Side-chain changes in a nanobody designed against a Faecalitalea cylindroides DUF6673 protein

The target is a DUF6673 family protein from Faecalitalea cylindroides, or possibly one domain of it.

Target sequence: MKTKINGKNISFNMYDMKDAKKYEDALKVLSEEEQAIQSSVAKMEDEEISMFVFLEKQINMIKKFFISTTGVDVIGDCTDLLAAREMYDQLLKAIKSDQKKIAPFSTKRIH

Starting nanobody, numbered sequentially along the chain: QVQLQESGGGLVQPGGSLRLSCAASGTDVRLNIMGWYRQAPGKERELVASIGFLGVIKYAESVEGRFTISRDNVKNTLYLQMNSLKPEDTAMYYCRDFSRGSWGQGTQVTVSS

Backbone model:
């Protein structure tokens, strides 16, 4: 698959063993990191997490995921968590579209 | 103003099932860290399950494999499906928005033979 996210060219082939391995490993790391964030905030029973700390942890987690899967720091200097989330969703959508390229007629509805 | 309203509690026999719901307003259940806590009489409130910003889930060891947390972004609702219930699962169950520190009112689950 080839796509552009945040002005950066991305190529990823889920049917290539090296890329599939990168993706599996990146998902494991992302899962571990998000669980650690959840454990950390769960211990703050009566306190709010610092919004800066919350944003920083989430953006860095997404940034690491892009680097691990694609080799490209797509996030760059982005500081907006919702923008970073949308880029993450774009990557996952592109990977899923590539996996479905054999399915007839689905491409007309995905555009 | 975040508002969280739990429902779906009740009395069940050991081995039974319940599905808890947490209707949210003033927050988006998809865009925050959300979770379920429980508090049995005489005990501290404990985390049961949580779901993160990117959808990664964490369970307490005591409930893993039996409980399933999920969310519905259309209804803005958090769920806890509880299967294979045991007497030690008896507690008041609370929904929480972790980023705001907000709590719901709780819903009672009683598992009794």
């Amino acid at each position: 698959m080839k796509t552009k996210i945040n002005g950066k060219n991305i190529s990823f082939n889920m049917y290539d063993m090296k890329d599939a391995k990168k993706y599996e490993d990146a998902l494991k790391v992302l899962s571990e990191e998000e669980q650690a964030i959840q454990s950390s905030v769960a211990k703050m029973e009566d306190e709010e997490i610092s919004m800066f700390v919350f944003l920083e942890k989430q953006i860095n987690m997404i940034k690491k995921f892009f680097i691990s899967t694609t080799g490209v720091d797509v996030i760059g200097d982005c500081t907006d968590l919702l923008a970073a989330r949308e880029m993450y969703d774009q990557l996952l959508k592109a990977i899923k579209s590539d996996q479905k390229k054999i399915a007839p007629f689905s491409t007309k509805r995905i555009h | 103003q975040v508002q969280l309203q739990e429902s779906g509690g009740g009395l069940v026999q050991p081995g039974g099932s319940l599905r808890l719901s947490c209707a949210a307003s003033g927050t988006d259940v998809r865009l925050n860290i959300m979770g379920w806590y429980r508090q049995a009489p005489g005990k501290e409130r404990e985390l049961v399950a949580s779901i993160g910003f990117l959808g990664v889930i964490k369970y307490a060891e005591s409930v893993e494999g039996r409980f399933t947390i999920s969310r519905d972004n259309v209804k803005n609702t958090l769920y806890l499906q509880m299967n294979s219930l045991k007497p030690e699962d008896t507690a008041m169950y609370y929904c929480r928005d972790f980023s705001r520190g907000s709590w719901g009112q709780g819903t009672q689950v009683t598992v009794s033979s």

All structures and changes in binding described here come from computation, and none has been measured.

The first round applies L54N, K58Q and F98L to the starting design, the initial reference, and predicted affinity falls. In CDR2, the binder's L54 lies against target L30, E34, M61, I62, R85 and Y88, whereas asparagine keeps only L30 and a backbone hydrogen bond to E34. The glutamine at 58 gains hydrogen bonds to target Q35 and S39, while L98 in CDR3 loses target A42. Placing a small polar residue in a largely hydrophobic patch is a plausible cost, though the swaps are not separated.

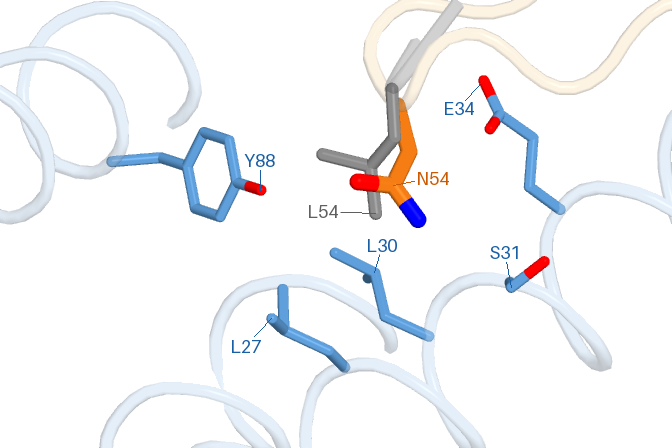
L54N near target L30, E34 and Y88, with the old side chain (overlaid on the new pose) gray, the new one orange and target residues blue. Only one of the repeated predictions is pictured each time, with dashes for its possible hydrogen bonds; the discussion ignores those that don't recur across predictions.

Round two combines G52E with F98V and ranks far lower, yielding no reliable binding arrangement. The binder's G52 sits at the edge of contact with target E34 and Q38, so a glutamate could both crowd the loop and repel E34.

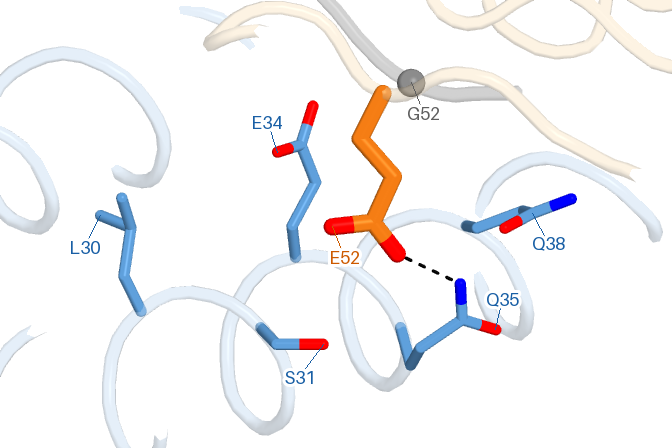
G52E beside target E34, Q35 and Q38.

F98T, tested alone in round three, is predicted to be neutral. Phenylalanine touches target V41 and A42, and threonine only V41. The aromatic ring therefore seems to contribute little.

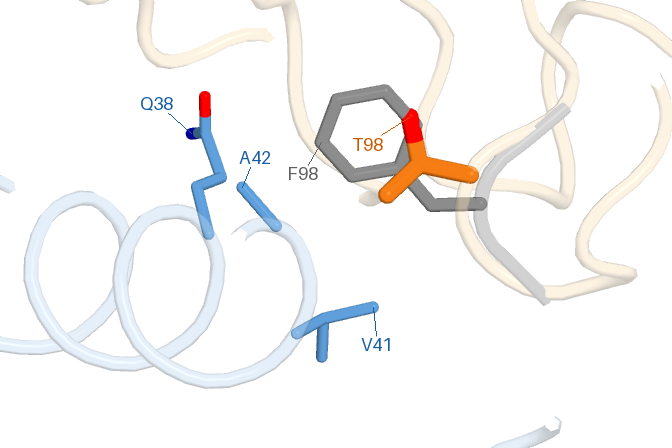
F98T with target Q38, V41 and A42.

In round four, I57L and K58I leave the ranking essentially unchanged, and the reference stays. Isoleucine at 58 rests on target Q35 and Q38, which lysine only grazed, but position 57 loses its backbone hydrogen bond to Q35. These small changes may offset each other.

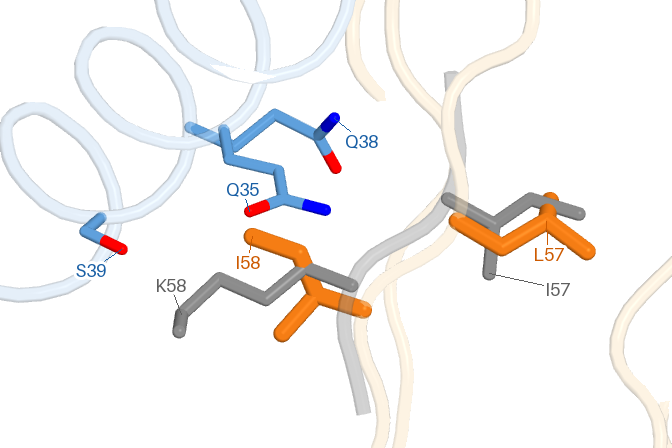
K58I and I57L near target Q35, Q38 and S39.

Round five pairs L54G with G55Y, which the calculation strongly disfavors. No dependable complex emerges. The swaps remove leucine's hydrophobic contacts and add a ring where the binder's G55 backbone bonds to target E34; either could unsettle the loop.

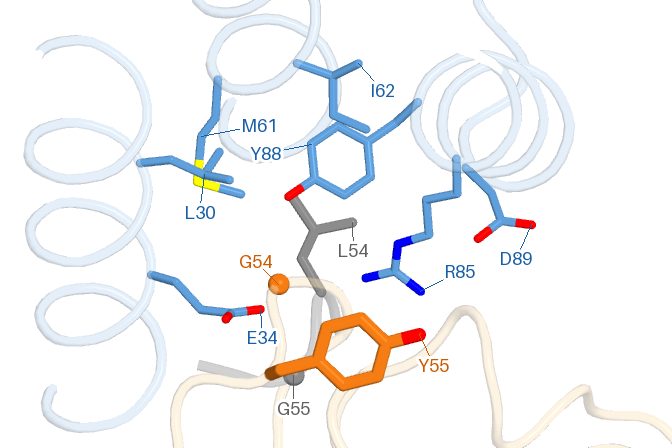
L54G and G55Y with target L30, E34, M61 and Y88.

With G52M, V56I and R96K in round six, predicted affinity falls sharply and the binder cannot be placed with confidence. In the reference, its V56 lies on target S31, E34 and Q35, and its R96 bonds to the backbone of target M44 and E45. Those two swaps are conservative, making the added bulk at 52 the more likely cause.

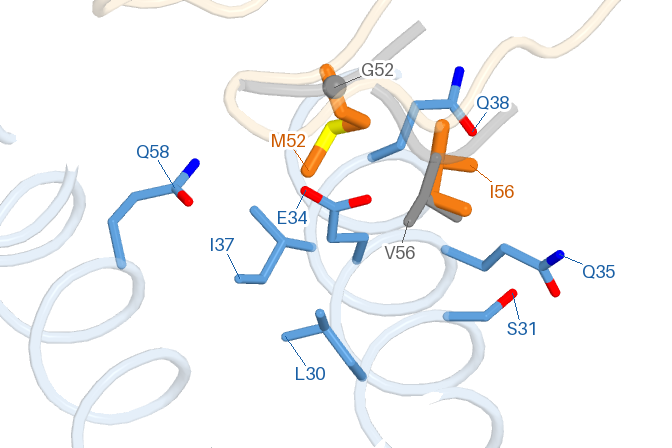
V56I and G52M near target S31, E34, Q35 and Q38.

Round seven introduces L54N, G55R and K58Y, and ranks far lower, also without a credible pose. L54N accompanied a milder decline in round one, so replacing the binder's G55, or putting a ring at 58 beside target Q35 and Q38, may add to the cost.

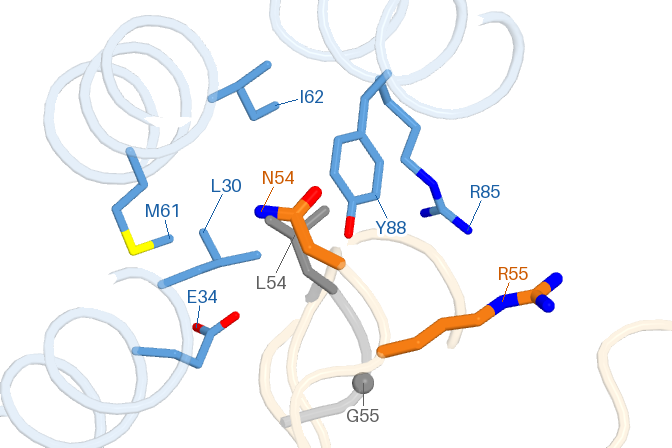
L54N and G55R with target L30, E34, R85 and Y88.

G52P and F53Y, in round eight, are predicted to be strongly deleterious, and the placement is again unresolved. The binder's F53 contacts target Q58, L81 and R85 while its backbone bonds to E34 and R85. Proline could distort that backbone, or the tyrosine hydroxyl could fit poorly.

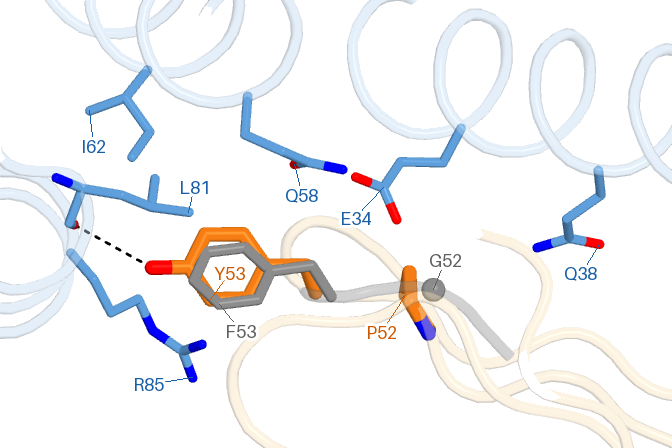
F53Y and G52P among target E34, Q58, L81 and R85.

Round nine brings together I57L, F98L and G101Y, and predicted affinity rises. The binder's G101 has no stable contact, whereas tyrosine reaches a target loop, lying against E45 and D46 and hydrogen bonding to the E45 backbone. Positions 57 and 98 retain their contacts, and binder K58 settles onto target Q38. The tyrosine is a plausible, though not isolated, source of the gain. All three swaps enter the reference.

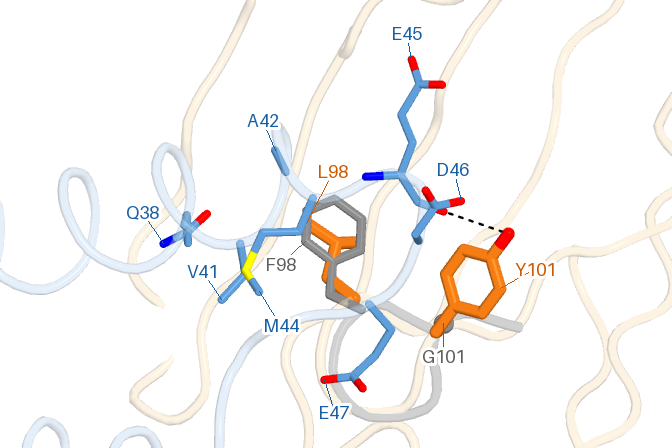
F98L and G101Y with target V41, A42, E45 and D46.

In round ten, R30G, V56M and Y101H are together predicted to be neutral and are not retained. Position 30 in CDR1 only skirts target R85 with either residue. Methionine at 56 trades target Q35 for L30 while preserving backbone bonds to E34 and Q38. Histidine at 101 stays on the target loop, now bonding to the backbone of M44 and E47, which suggests that this loop accepts more than one polar ring.

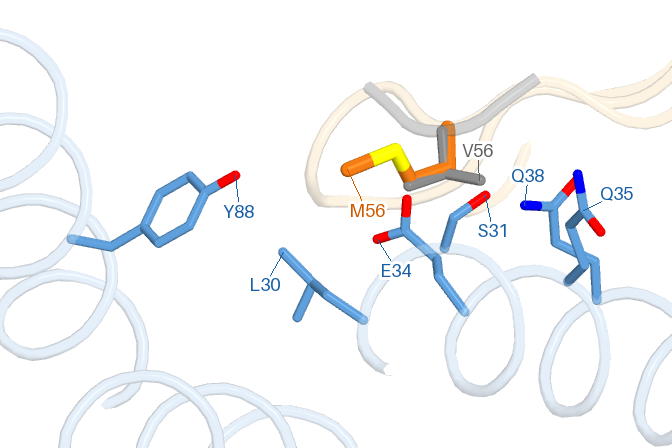
V56M near target L30, S31, E34 and Q38.

G52N, K58Q and Y101N make up round eleven, which ranks far lower and produces no trustworthy pose. Shortening binder residue 101 may forfeit the loop contact. However, every replacement of the binder's G52 so far has accompanied this result, hinting that there is little room beside target E34 and Q38.

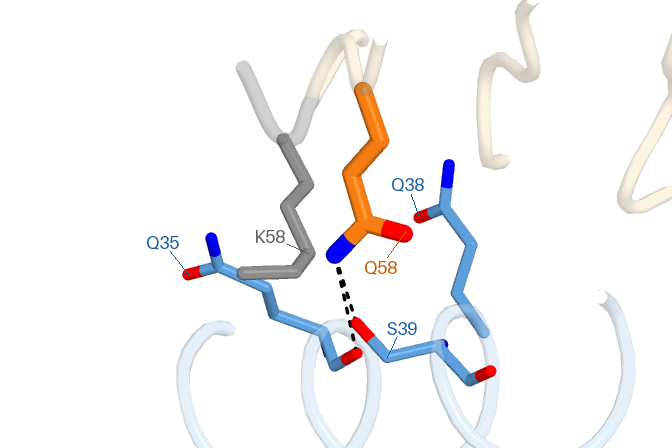
K58Q beside target Q35, Q38 and S39.

Round twelve tests L54F with K58I, a pair favored by the calculation. Phenylalanine occupies the same target patch as leucine (L30, E34, M61, I62 and Y88), and in this model its backbone also bonds to target H111. Isoleucine at 58 keeps target Q35 and Q38 but gives up S39. Since K58I was part of a neutral pair in round four, fuller occupation of the patch is the likelier explanation. Both swaps are carried forward.

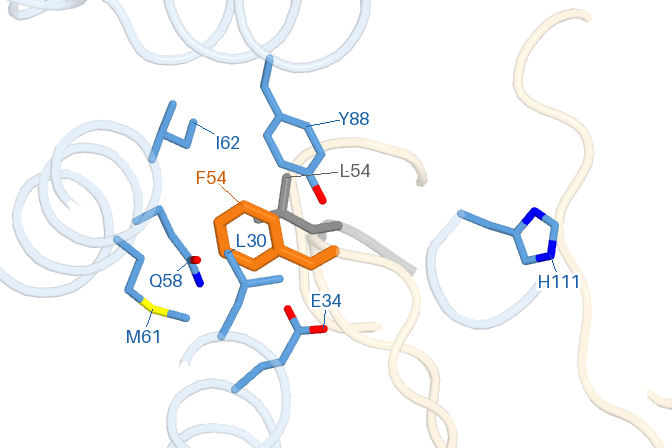
L54F with target L30, M61, I62, Y88 and H111.

The single swap L98K in round thirteen is predicted to be beneficial and joins the reference. Leucine touches target V41 and A42, while lysine lies against the target's M51 and F54. No salt bridge appears, so the gain may come from the reach of its hydrocarbon chain. Nearby, binder R96 gains a bond to the target V41 backbone, and framework residues Y37 and L47 rest on target A42, although Y37 loses its hydrogen bond there.

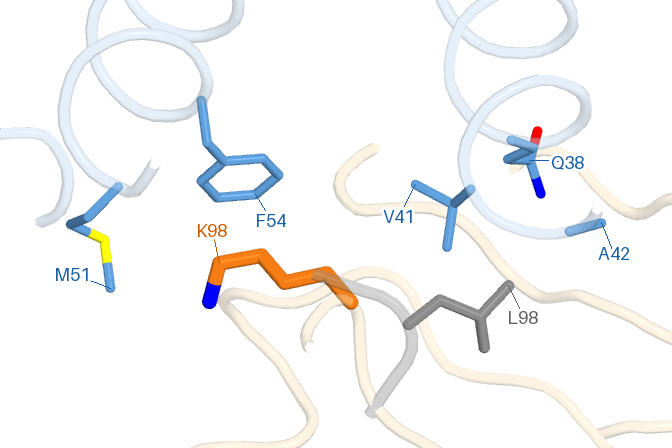
L98K with target V41, A42, M51 and F54.

Round fourteen combines S50Y, G55K and V56N, and predicted affinity drops steeply, with no well-defined complex. The binder's S50 hydrogen bonds to target Q38, as does the V56 backbone, and G55 bonds to target E34. Larger side chains at 50 and 55 could disrupt this network, but the individual effects are unknown.

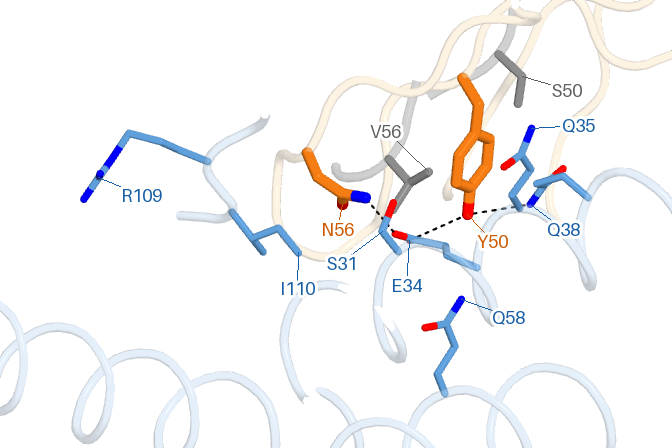
V56N and S50Y near target E34, Q35 and Q38.

F54L and V56F, in round fifteen, rank far lower. The restored leucine still covers the hydrophobic patch, and the ring at 56 shifts contact from target Q35 to L30 with its backbone bonds intact. Binder Y37 and L47 lose target A42, and binder I33 loses target I37. Bulk at 56 may alter how the binder sits, but the local contacts hardly explain so large a decline.

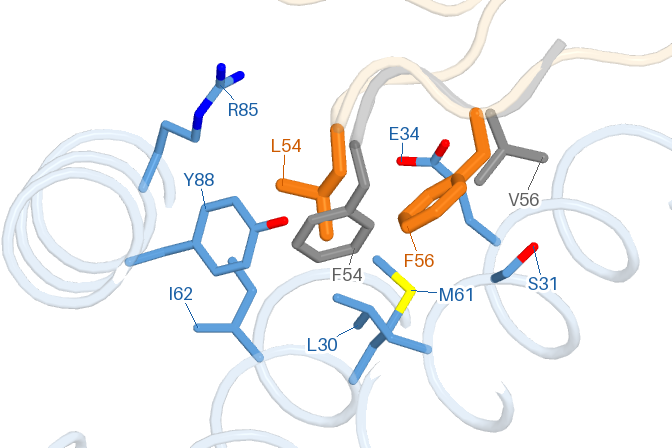
F54L and V56F with target L30, S31, E34 and Y88.

Round sixteen pairs R30Q with F54L and is strongly disfavored. The binder's Q30 gains a backbone bond to target R85, but L54 no longer rests against target E34, and the same I37 and A42 contacts disappear. The result is consistent with a preference for phenylalanine at 54, without isolating it.

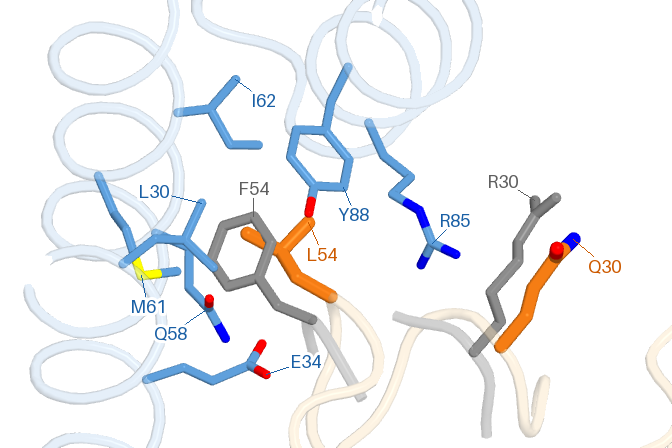
F54L and R30Q near target L30, M61, R85 and Y88.

In round seventeen, R30Q with V56F is predicted to be strongly deleterious. The binder's Q30 remains marginal to target R85, and F56 again exchanges target Q35 for L30. The pose moves, with binder I33 and R96 losing target V41 and binder L47 losing A42. Because phenylalanine is still present at 54, F54L cannot alone account for the declines in these three rounds.

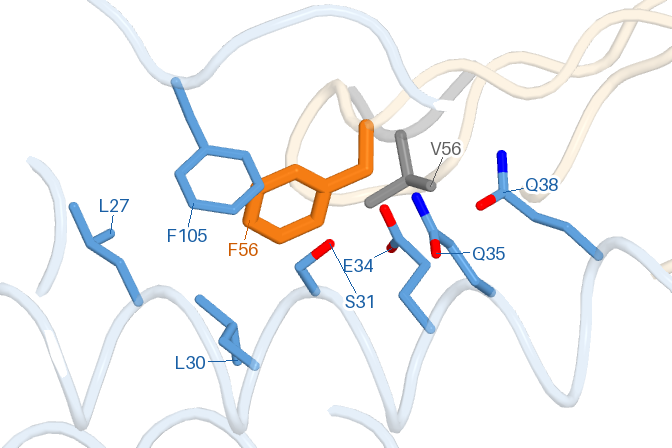
V56F with target L30, S31, E34 and Q38.

The best design is the reference from round thirteen, which carries L54F, I57L, K58I, F98K and G101Y relative to the start. It ranks far above the starting nanobody, and its interface is predicted with moderate confidence.

Final sequence: QVQLQESGGGLVQPGGSLRLSCAASGTDVRLNIMGWYRQAPGKERELVASIGFFGVLIYAESVEGRFTISRDNVKNTLYLQMNSLKPEDTAMYYCRDKSRYSWGQGTQVTVSS

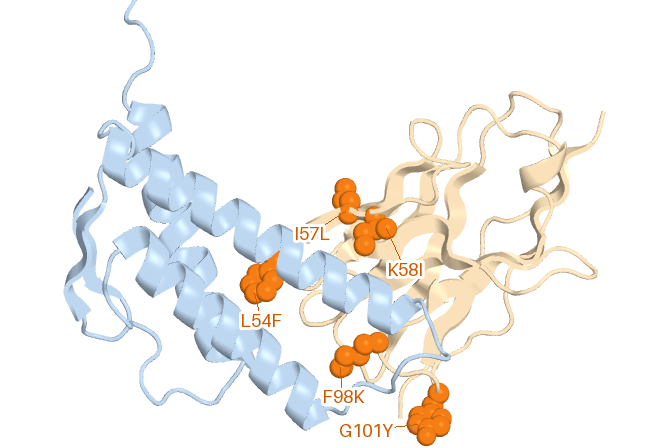
The final complex, with the target pale blue, the binder pale orange and side chains that differ from the start as orange spheres.

The predictions favor a binder anchored on the target's helices through CDR2. Position 54 suits a large hydrophobic side chain, preferably phenylalanine, against target L30, M61, I62 and Y88, with binder F53 alongside on L81 and R85. The backbone of binder residues 53 to 56 bonds to target E34, S50 bonds to target Q38, and isoleucine at 58 covers Q35 and Q38. Binder L31, I33, Y37 and L47 add nonpolar contacts. In CDR3, R96 reaches the target backbone, and lysine at 98, extending to target M51 and F54, is the one gain traced to a single swap. A polar ring at 101 may help, although its loop contact is not prominent in the final model.

The calculations argue against replacing the binder's G52 or G55, against small or polar residues at 54, and against phenylalanine at 56, where valine or methionine is accommodated. R30Q also appears only in disfavored designs. All these cautions rest on combined swaps. The binder's R71 remains near the like-charged target R85, a possible liability that is untested.